# Nanobody variants against a GreA/GreB family elongation factor

The target is a GreA/GreB family elongation factor from Sediminibacterium, or possibly one domain of it.

Target sequence: MKPLTKQLILLQEDYQLLKNHTRLVADNESIESKSARKLAAELENDPLVLEKHAFPKDVIRIHSEVTLQDLITKKEISFTLVLPGEANVQLKKVSVYAPMGTAVIGYRQGDEFMWEMPSGERAYTILRVNNPD

Starting nanobody, numbered sequentially along the chain: QVQLVESGGGLVQAGGSLRLSCAASGFTSSRFQMRWYRQAPGKEREWVAAITYRSGVTYYADSVKGRFTISRDNAKNTVYLQMNSLKPEDTAVYYCNVLPLGDDGSFNSYWGQGTQVTVSA

Predicted starting complex, target first:
Amino acid sequence: MKPLTKQLILLQEDYQLLKNHTRLVADNESIESKSARKLAAELENDPLVLEKHAFPKDVIRIHSEVTLQDLITKKEISFTLVLPGEANVQLKKVSVYAPMGTAVIGYRQGDEFMWEMPSGERAYTILRVNNPD
Amino acid sequence: QVQLVESGGGLVQAGGSLRLSCAASGFTSSRFQMRWYRQAPGKEREWVAAITYRSGVTYYADSVKGRFTISRDNAKNTVYLQMNSLKPEDTAVYYCNVLPLGDDGSFNSYWGQGTQVTVSA
């Protein structure tokens, strides 16, 4: 769960895709609707939308390579954030619309967040972000 | 009909200050992000500052951080750029840009015609 005071920073192209997606899912009662409704609320909560030239290199966007660290266990998780058609568990490509994807997009390297998992709330830090050119 | 009206440009000595304004009209909603860009002669247009719909959330290019302040008056749909400690390299045409945050995810932004800022040594 992203903090209410945290400013979401989104690439313009990502904002367009996410708004279109959440609009369609908001009309659907699918099992993924909880994550999509949270993302829709974040998108309505006044995001800072920046063009590519102004976009910080350490902010998570679609196609970012991301490393998270569990704040308690210190275990690291790495993945690439991708579009749903590119998702692949064996290649560590996580869909932006999956729960972890929606939790991290627009966050910055060094940020901490809490996320509700089936096993309970987990605290993470964003250890590294690597963005394509 | 959408219009962006910029004002406040001019000639100023290095170390001086100017305040730019951009009034936006013709929108059906005040839910839009407002930005400033600039373009110096012979250079690419560069982003300078942005402010979200809810006042108090701002973002700046590194080259102006600490010297420029963006603000907005939502009642007037007007964005301001307070430029302090001006340097000759701040000389450029300054453009207002408005991005409506539409429900359909569109990002068709609107541009002003620009206002000249000239900083003399």

All structures and outcomes here are computed, not measured, and real binding may differ.

## 1. V57K

Problem: What does V57K in the binder's CDR2 do to the starting design?

Solution: Predicted binding is essentially unchanged. Like valine, lysine rests against target Q7, and new polar contacts elsewhere bring no net gain. The starting design remains the template, the best design so far, on which each variant is built.

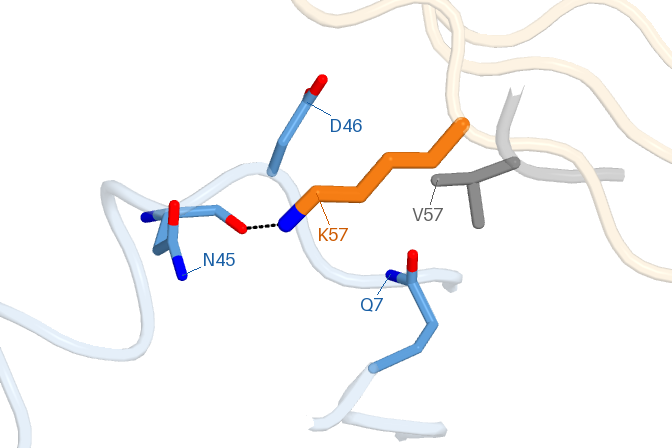
V57K near target Q7, N45 and D46; close-ups show the old side chain gray, the new one orange and target residues blue. The close-ups each come from a single predicted structure, whose polar contacts are dashed; only those that persist from model to model count as bonds in the text.

## 2. Q33L

Problem: How does Q33L in CDR1 fare?

Solution: It is predicted to diminish binding. Glutamine only grazes target P47, L48 and V49, yet with leucine the binder has no reliable placement. Such light contacts do not explain the loss, though the polar amide may matter.

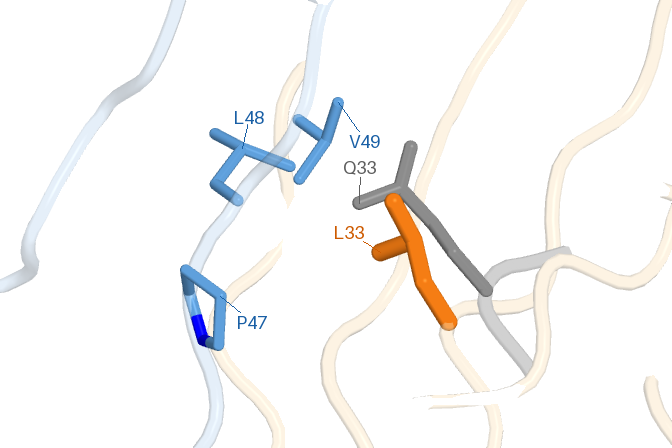
Q33L beside target P47, L48 and V49.

## 3. Q33E and L99V

Problem: What happens when Q33E is paired with L99V in CDR3?

Solution: Predicted binding is much weaker, and no dependable pose emerges. Glutamate brings a charge to the edge of the target's nonpolar P47 to V49 stretch, while valine shortens a side chain that leans on target V49. Either could be responsible.

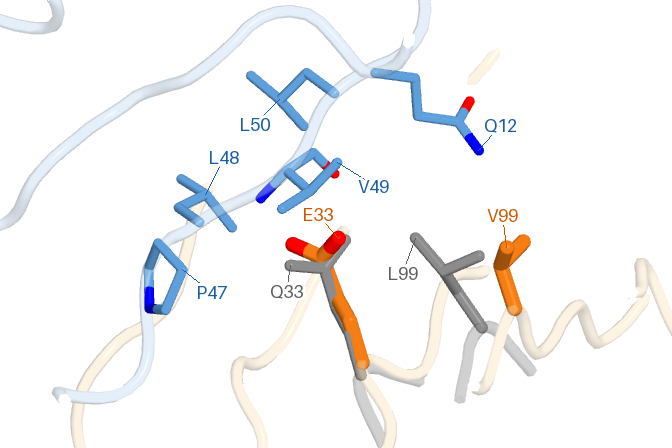
Q33E and L99V laid onto the template's pose, near target Q12, P47, L48 and V49.

## 4. Y53K and Y59K

Problem: How do two CDR2 lysines, Y53K and Y59K, compare with the tyrosines?

Solution: The variant is far inferior by the score, and its pose is uncertain. In the template, Y53 lies against target D46 and hydrogen-bonds to it through the backbone, while Y59 covers target L48, L50 and P56. Flexible, charged lysines probably replace these rings poorly, but their separate effects are unknown.

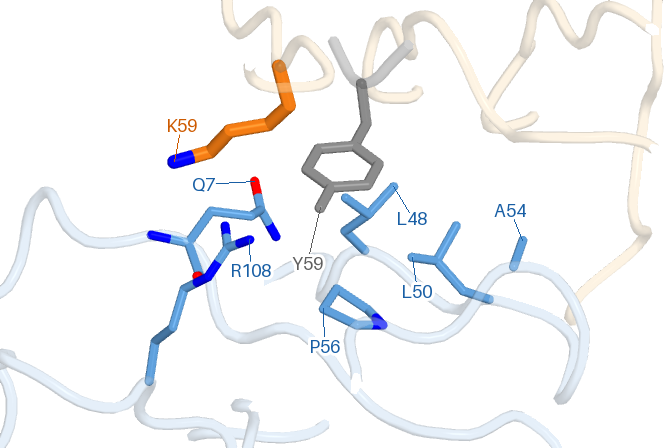
Y59K near target Q7, L48, L50 and P56.

## 5. F107Y

Problem: What comes of adding a hydroxyl in CDR3 with F107Y?

Solution: The mutation is computed to be about neutral. Phenylalanine sits against Q12 and Q16 of a target helix. Tyrosine sits against Y15 and Q16, and its backbone hydrogen-bonds to Q12. The two rings appear to serve equally well, and the template stays.

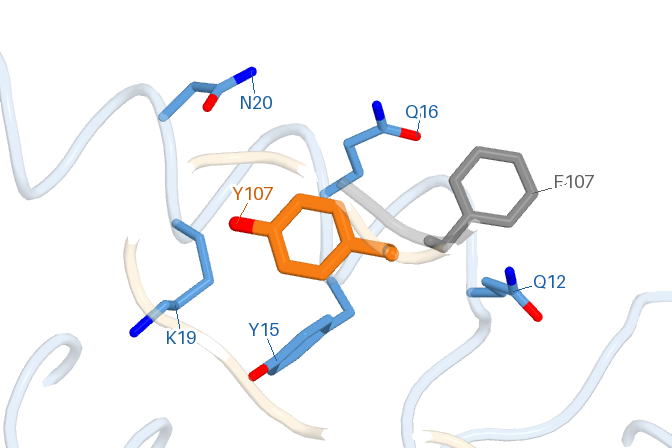
F107Y beside target Q12, Y15 and Q16.

## 6. R35T

Problem: What is the effect of R35T in CDR1?

Solution: It is predicted to boost binding. Arginine forms a salt bridge with target E51 and a hydrogen bond to the target's V49 backbone, whereas threonine merely brushes L50. The pose shifts, and framework residues step in: binder R45 pairs with E51, while binder Y37 trades its bond to E51's side chain for one to its backbone and meets target A54.

The smaller side chain may let the framework settle more favorably. R35T joins the template.

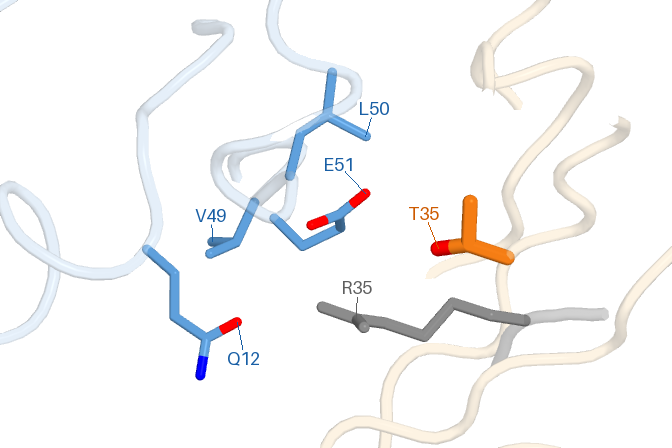
R35T near target V49, L50 and E51.

## 7. L101G and S109R

Problem: How does CDR3 respond to L101G together with S109R?

Solution: Predicted binding is reduced. Both original residues hardly reach the target. G101 makes backbone hydrogen bonds to target Y15 and K19, and R109 bonds to target Q12, the V49 backbone and E51. However, binder Y37 loses its hold on the E51 backbone and A54, which may outweigh the additions.

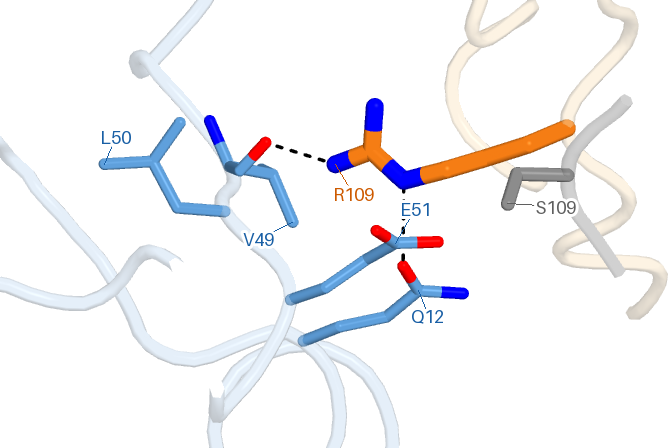
S109R near target Q12, V49 and E51.

## 8. S109T

Problem: What does the extra methyl group of S109T do in CDR3?

Solution: This variant is inferior by the score. Threonine presses against target Q12, which serine only skims, while binder S55 loses a hydrogen bond to target D46. The contacts do not show how these distant changes are linked.

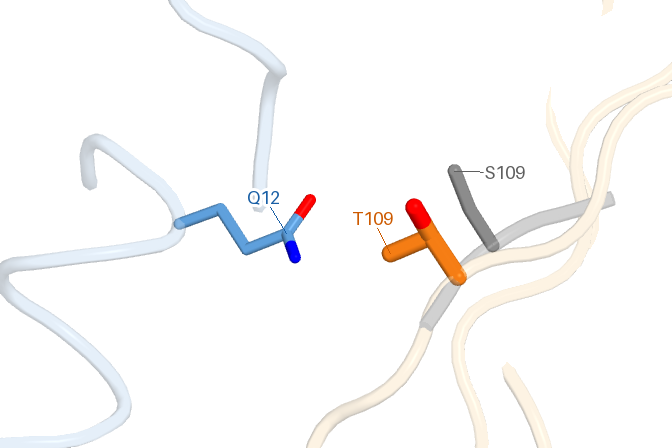
S109T beside target Q12.

## 9. Y59W

Problem: How does a larger CDR2 ring, Y59W, fare?

Solution: It is computed to be highly unfavorable. In the current template, Y59 nestles against target Q7, P47 and L48 and hydrogen-bonds to the backbone of D46 and L48. Tryptophan leaves the binder without a trustworthy pose. Like the earlier lysine, it lacks tyrosine's shape and hydroxyl, both of which this site may need.

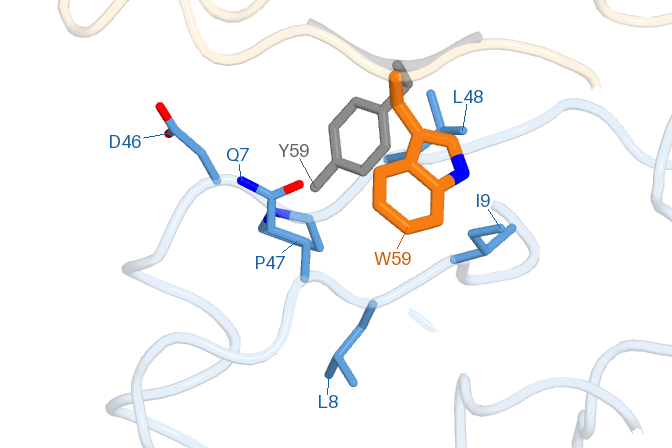
Y59W laid onto the template's pose, near target Q7, D46, P47 and L48.

## 10. L99S

Problem: What follows from L99S in CDR3?

Solution: Predicted binding is weaker. Leucine makes a nonpolar contact with target V49, while serine keeps no stable contact. Binder Y37 also loses contacts with target E51, and binder D62 comes near the like-charged target D58. Leucine's reach probably matters, which would also fit the earlier variant containing valine.

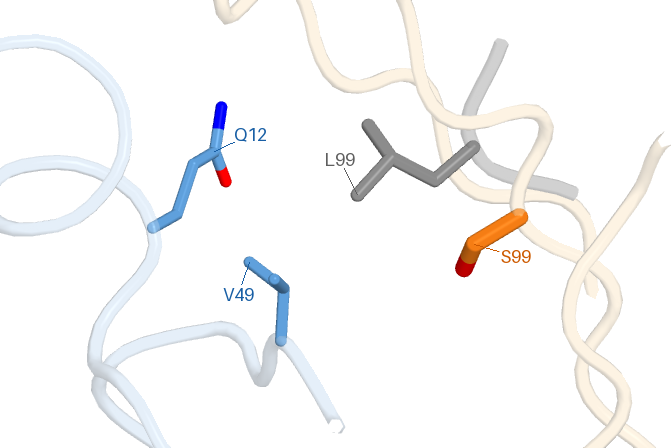
L99S near target Q12 and V49.

## 11. Q33I

Problem: What does Q33I in CDR1 do to the current template?

Solution: Predicted binding is sharply reduced, with no well-defined pose. Q33 now hydrogen-bonds to the backbone of target V49, which isoleucine's side chain cannot do. A neutral hydrogen-bond donor seems needed here, and neither leucine, glutamate nor isoleucine offers one.

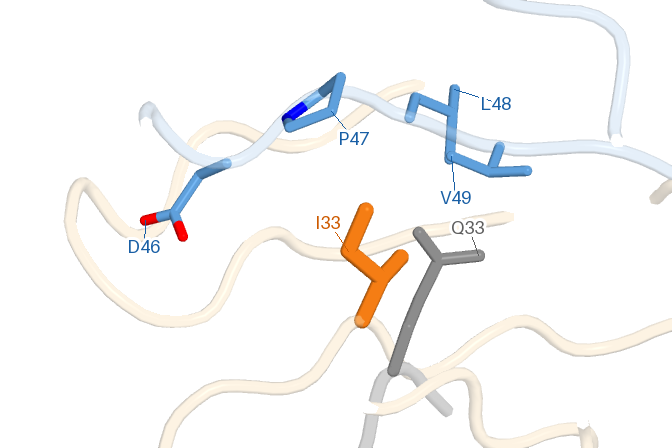
Q33I beside target P47, L48 and V49.

## 12. Q33I and S55W

Problem: How does Q33I behave alongside S55W in CDR2?

Solution: The pair is predicted to diminish binding greatly, again without a reliable pose. It replaces both Q33, bonded to the target's V49 backbone, and S55, bonded to target D46 through side chain and backbone. Q33I alone already causes a large loss, so tryptophan's own effect cannot be judged.

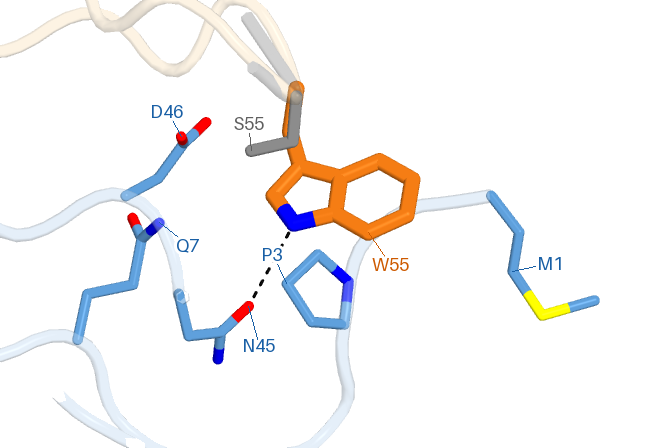
S55W near target Q7, N45 and D46.

## 13. S109R

Problem: What does S109R do on its own?

Solution: It is computed to be unfavorable. Unlike serine, arginine hydrogen-bonds to target Q12 and the V49 backbone and forms a salt bridge with E51. Binder Y37 again loses its bond to the E51 backbone, and binder F107 loses its backbone bond to Q12. Together with S109T, this suggests that larger residues here gain contacts at the expense of others.

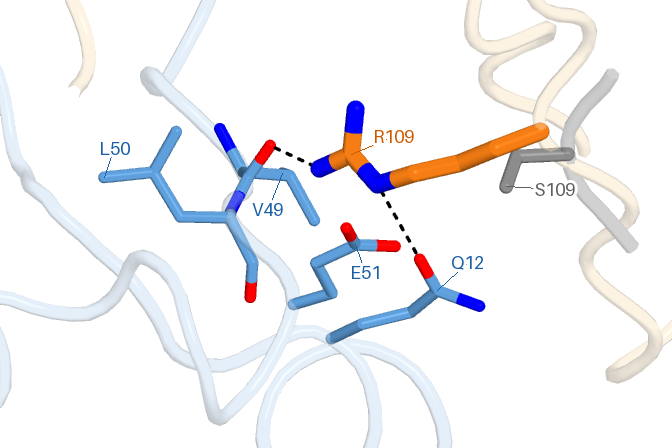
S109R near target Q12, V49 and E51.

## 14. S55G

Problem: What happens when S55G removes a CDR2 side chain?

Solution: The variant is inferior by the score. Serine hydrogen-bonds to target D46, but glycine scarcely meets it. The pose shifts, and target E51 loses its salt bridge with binder R45 and its backbone bond with binder Y37. Serine's hydroxyl probably helps hold the binder in register.

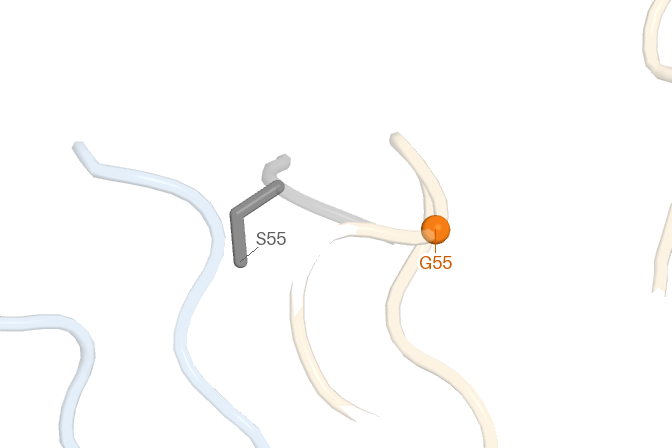
S55G, with the old binder laid onto the new pose and no target residue close enough to draw.

## 15. T52N

Problem: How does T52N in CDR2 compare with the template?

Solution: Predicted binding is improved. Both residues lie against target D46 and hydrogen-bond to it, and the only new feature elsewhere is binder R31 approaching the like-charged target K19. The contacts do not explain the gain, though the amide may suit D46's carboxylate better. T52N is carried forward.

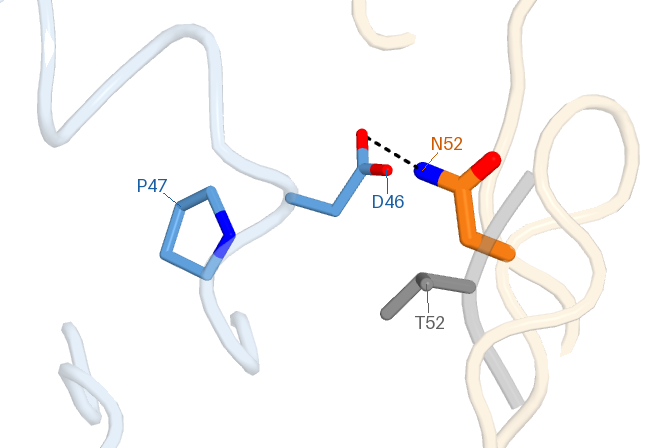
T52N beside target D46 and P47.

## 16. N52H and F107T

Problem: What results from combining N52H in CDR2 with F107T in CDR3?

Solution: Predicted binding is stronger. Histidine keeps asparagine's interactions with target D46, adds hydrogen bonds to the D46 and P47 backbone, and rests against P47. Threonine retains only target Q16, giving up phenylalanine's contacts with Q12, Y15 and K19. Binder R45 also reaches target A54.

A closer grip on the D46 loop is a plausible cause, but neither mutation is tested alone. Both enter the template.

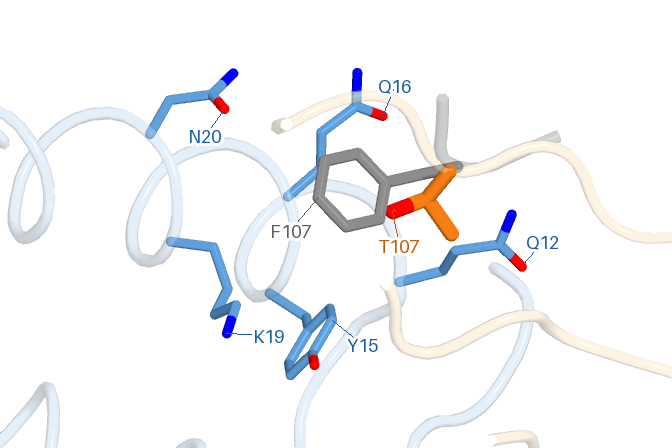
F107T near target Q12, Y15, Q16 and K19.

## 17. R54M and V57L

Problem: What do R54M and V57L do together in CDR2?

Solution: The variant is about level by the score. Neither arginine nor methionine at 54 holds a lasting target contact, and L57 touches target D46 more lightly than valine does. These positions seem tolerant, and the template is kept.

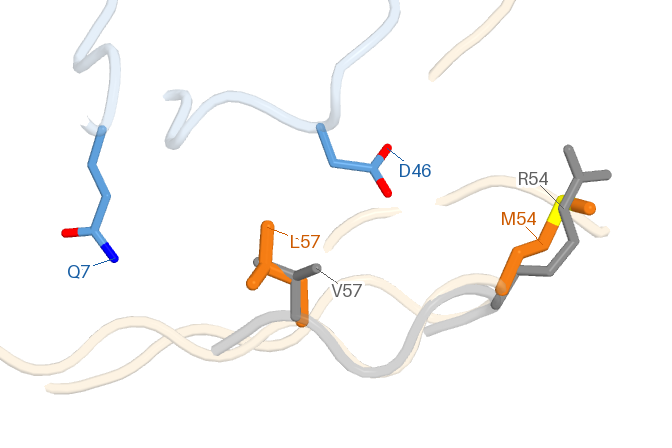
V57L and R54M, with target Q7 and D46.

## 18. T35R

Problem: What happens when T35R returns arginine to CDR1?

Solution: It is predicted to diminish binding. Threonine only brushes target V49 and L50, while arginine regains its bonds to the V49 backbone and E51. Meanwhile, binder R31 loses a salt bridge with target D46, and binder Q33 and Y37 lose packing against V49 and L50, respectively. Arginine again seems to cost its neighbors more than it adds, so T35 stays.

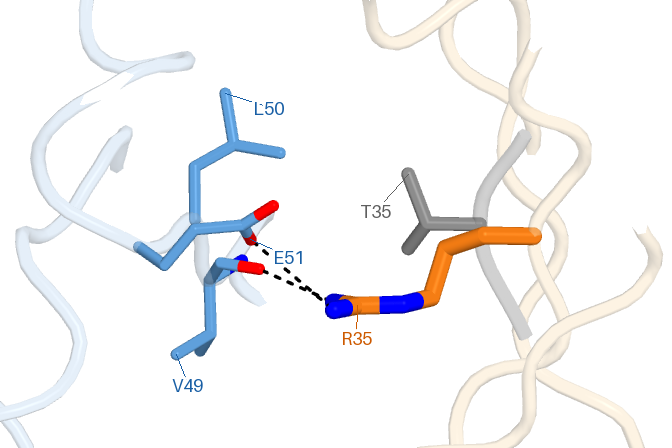
T35R near target V49, L50 and E51.

## The final design and what the target wants

The best design is variant 16, which carries R35T, T52H and F107T relative to the start. It is far superior to the starting design by the score, and its interface is predicted with confidence.

Final sequence: QVQLVESGGGLVQAGGSLRLSCAASGFTSSRFQMTWYRQAPGKEREWVAAIHYRSGVTYYADSVKGRFTISRDNAKNTVYLQMNSLKPEDTAVYYCNVLPLGDDGSTNSYWGQGTQVTVSA

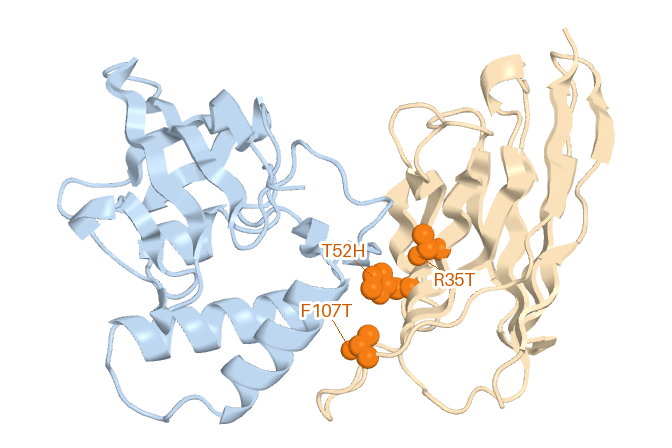
The final complex, with the target pale blue, the binder pale orange and side chains that differ from the start as orange spheres.

The predictions favor a binder that follows the target from D46 to E51, bonding to its backbone and covering its nonpolar side chains. Around target D46, they favor hydrogen-bond donors: histidine at binder position 52, serine at 55 and tyrosine at 59, whose ring also covers P47 and L48. Target V49 is best served by glutamine at 33 for its backbone and leucine at 99 for its side chain.

The framework carries much of the modelled interface. Binder W47 covers target L48 and L50, Y37 meets L50, E51 and A54, and R45 pairs with E51. Binder E44 pairs with target K57, and in CDR1, R31 pairs with the target's own E44 and D46. These positions are untested by mutation. Binder positions 54, 57 and 107 appear more forgiving.

The predictions favor small residues at binder positions 35 and 109, and disfavor arginine at either despite its salt bridge to target E51. They also argue against hydrophobic replacements for Q33, exchanging Y59, and shrinking S55 or L99. On this target, a new contact seems worthwhile only when the surrounding interface can accommodate it.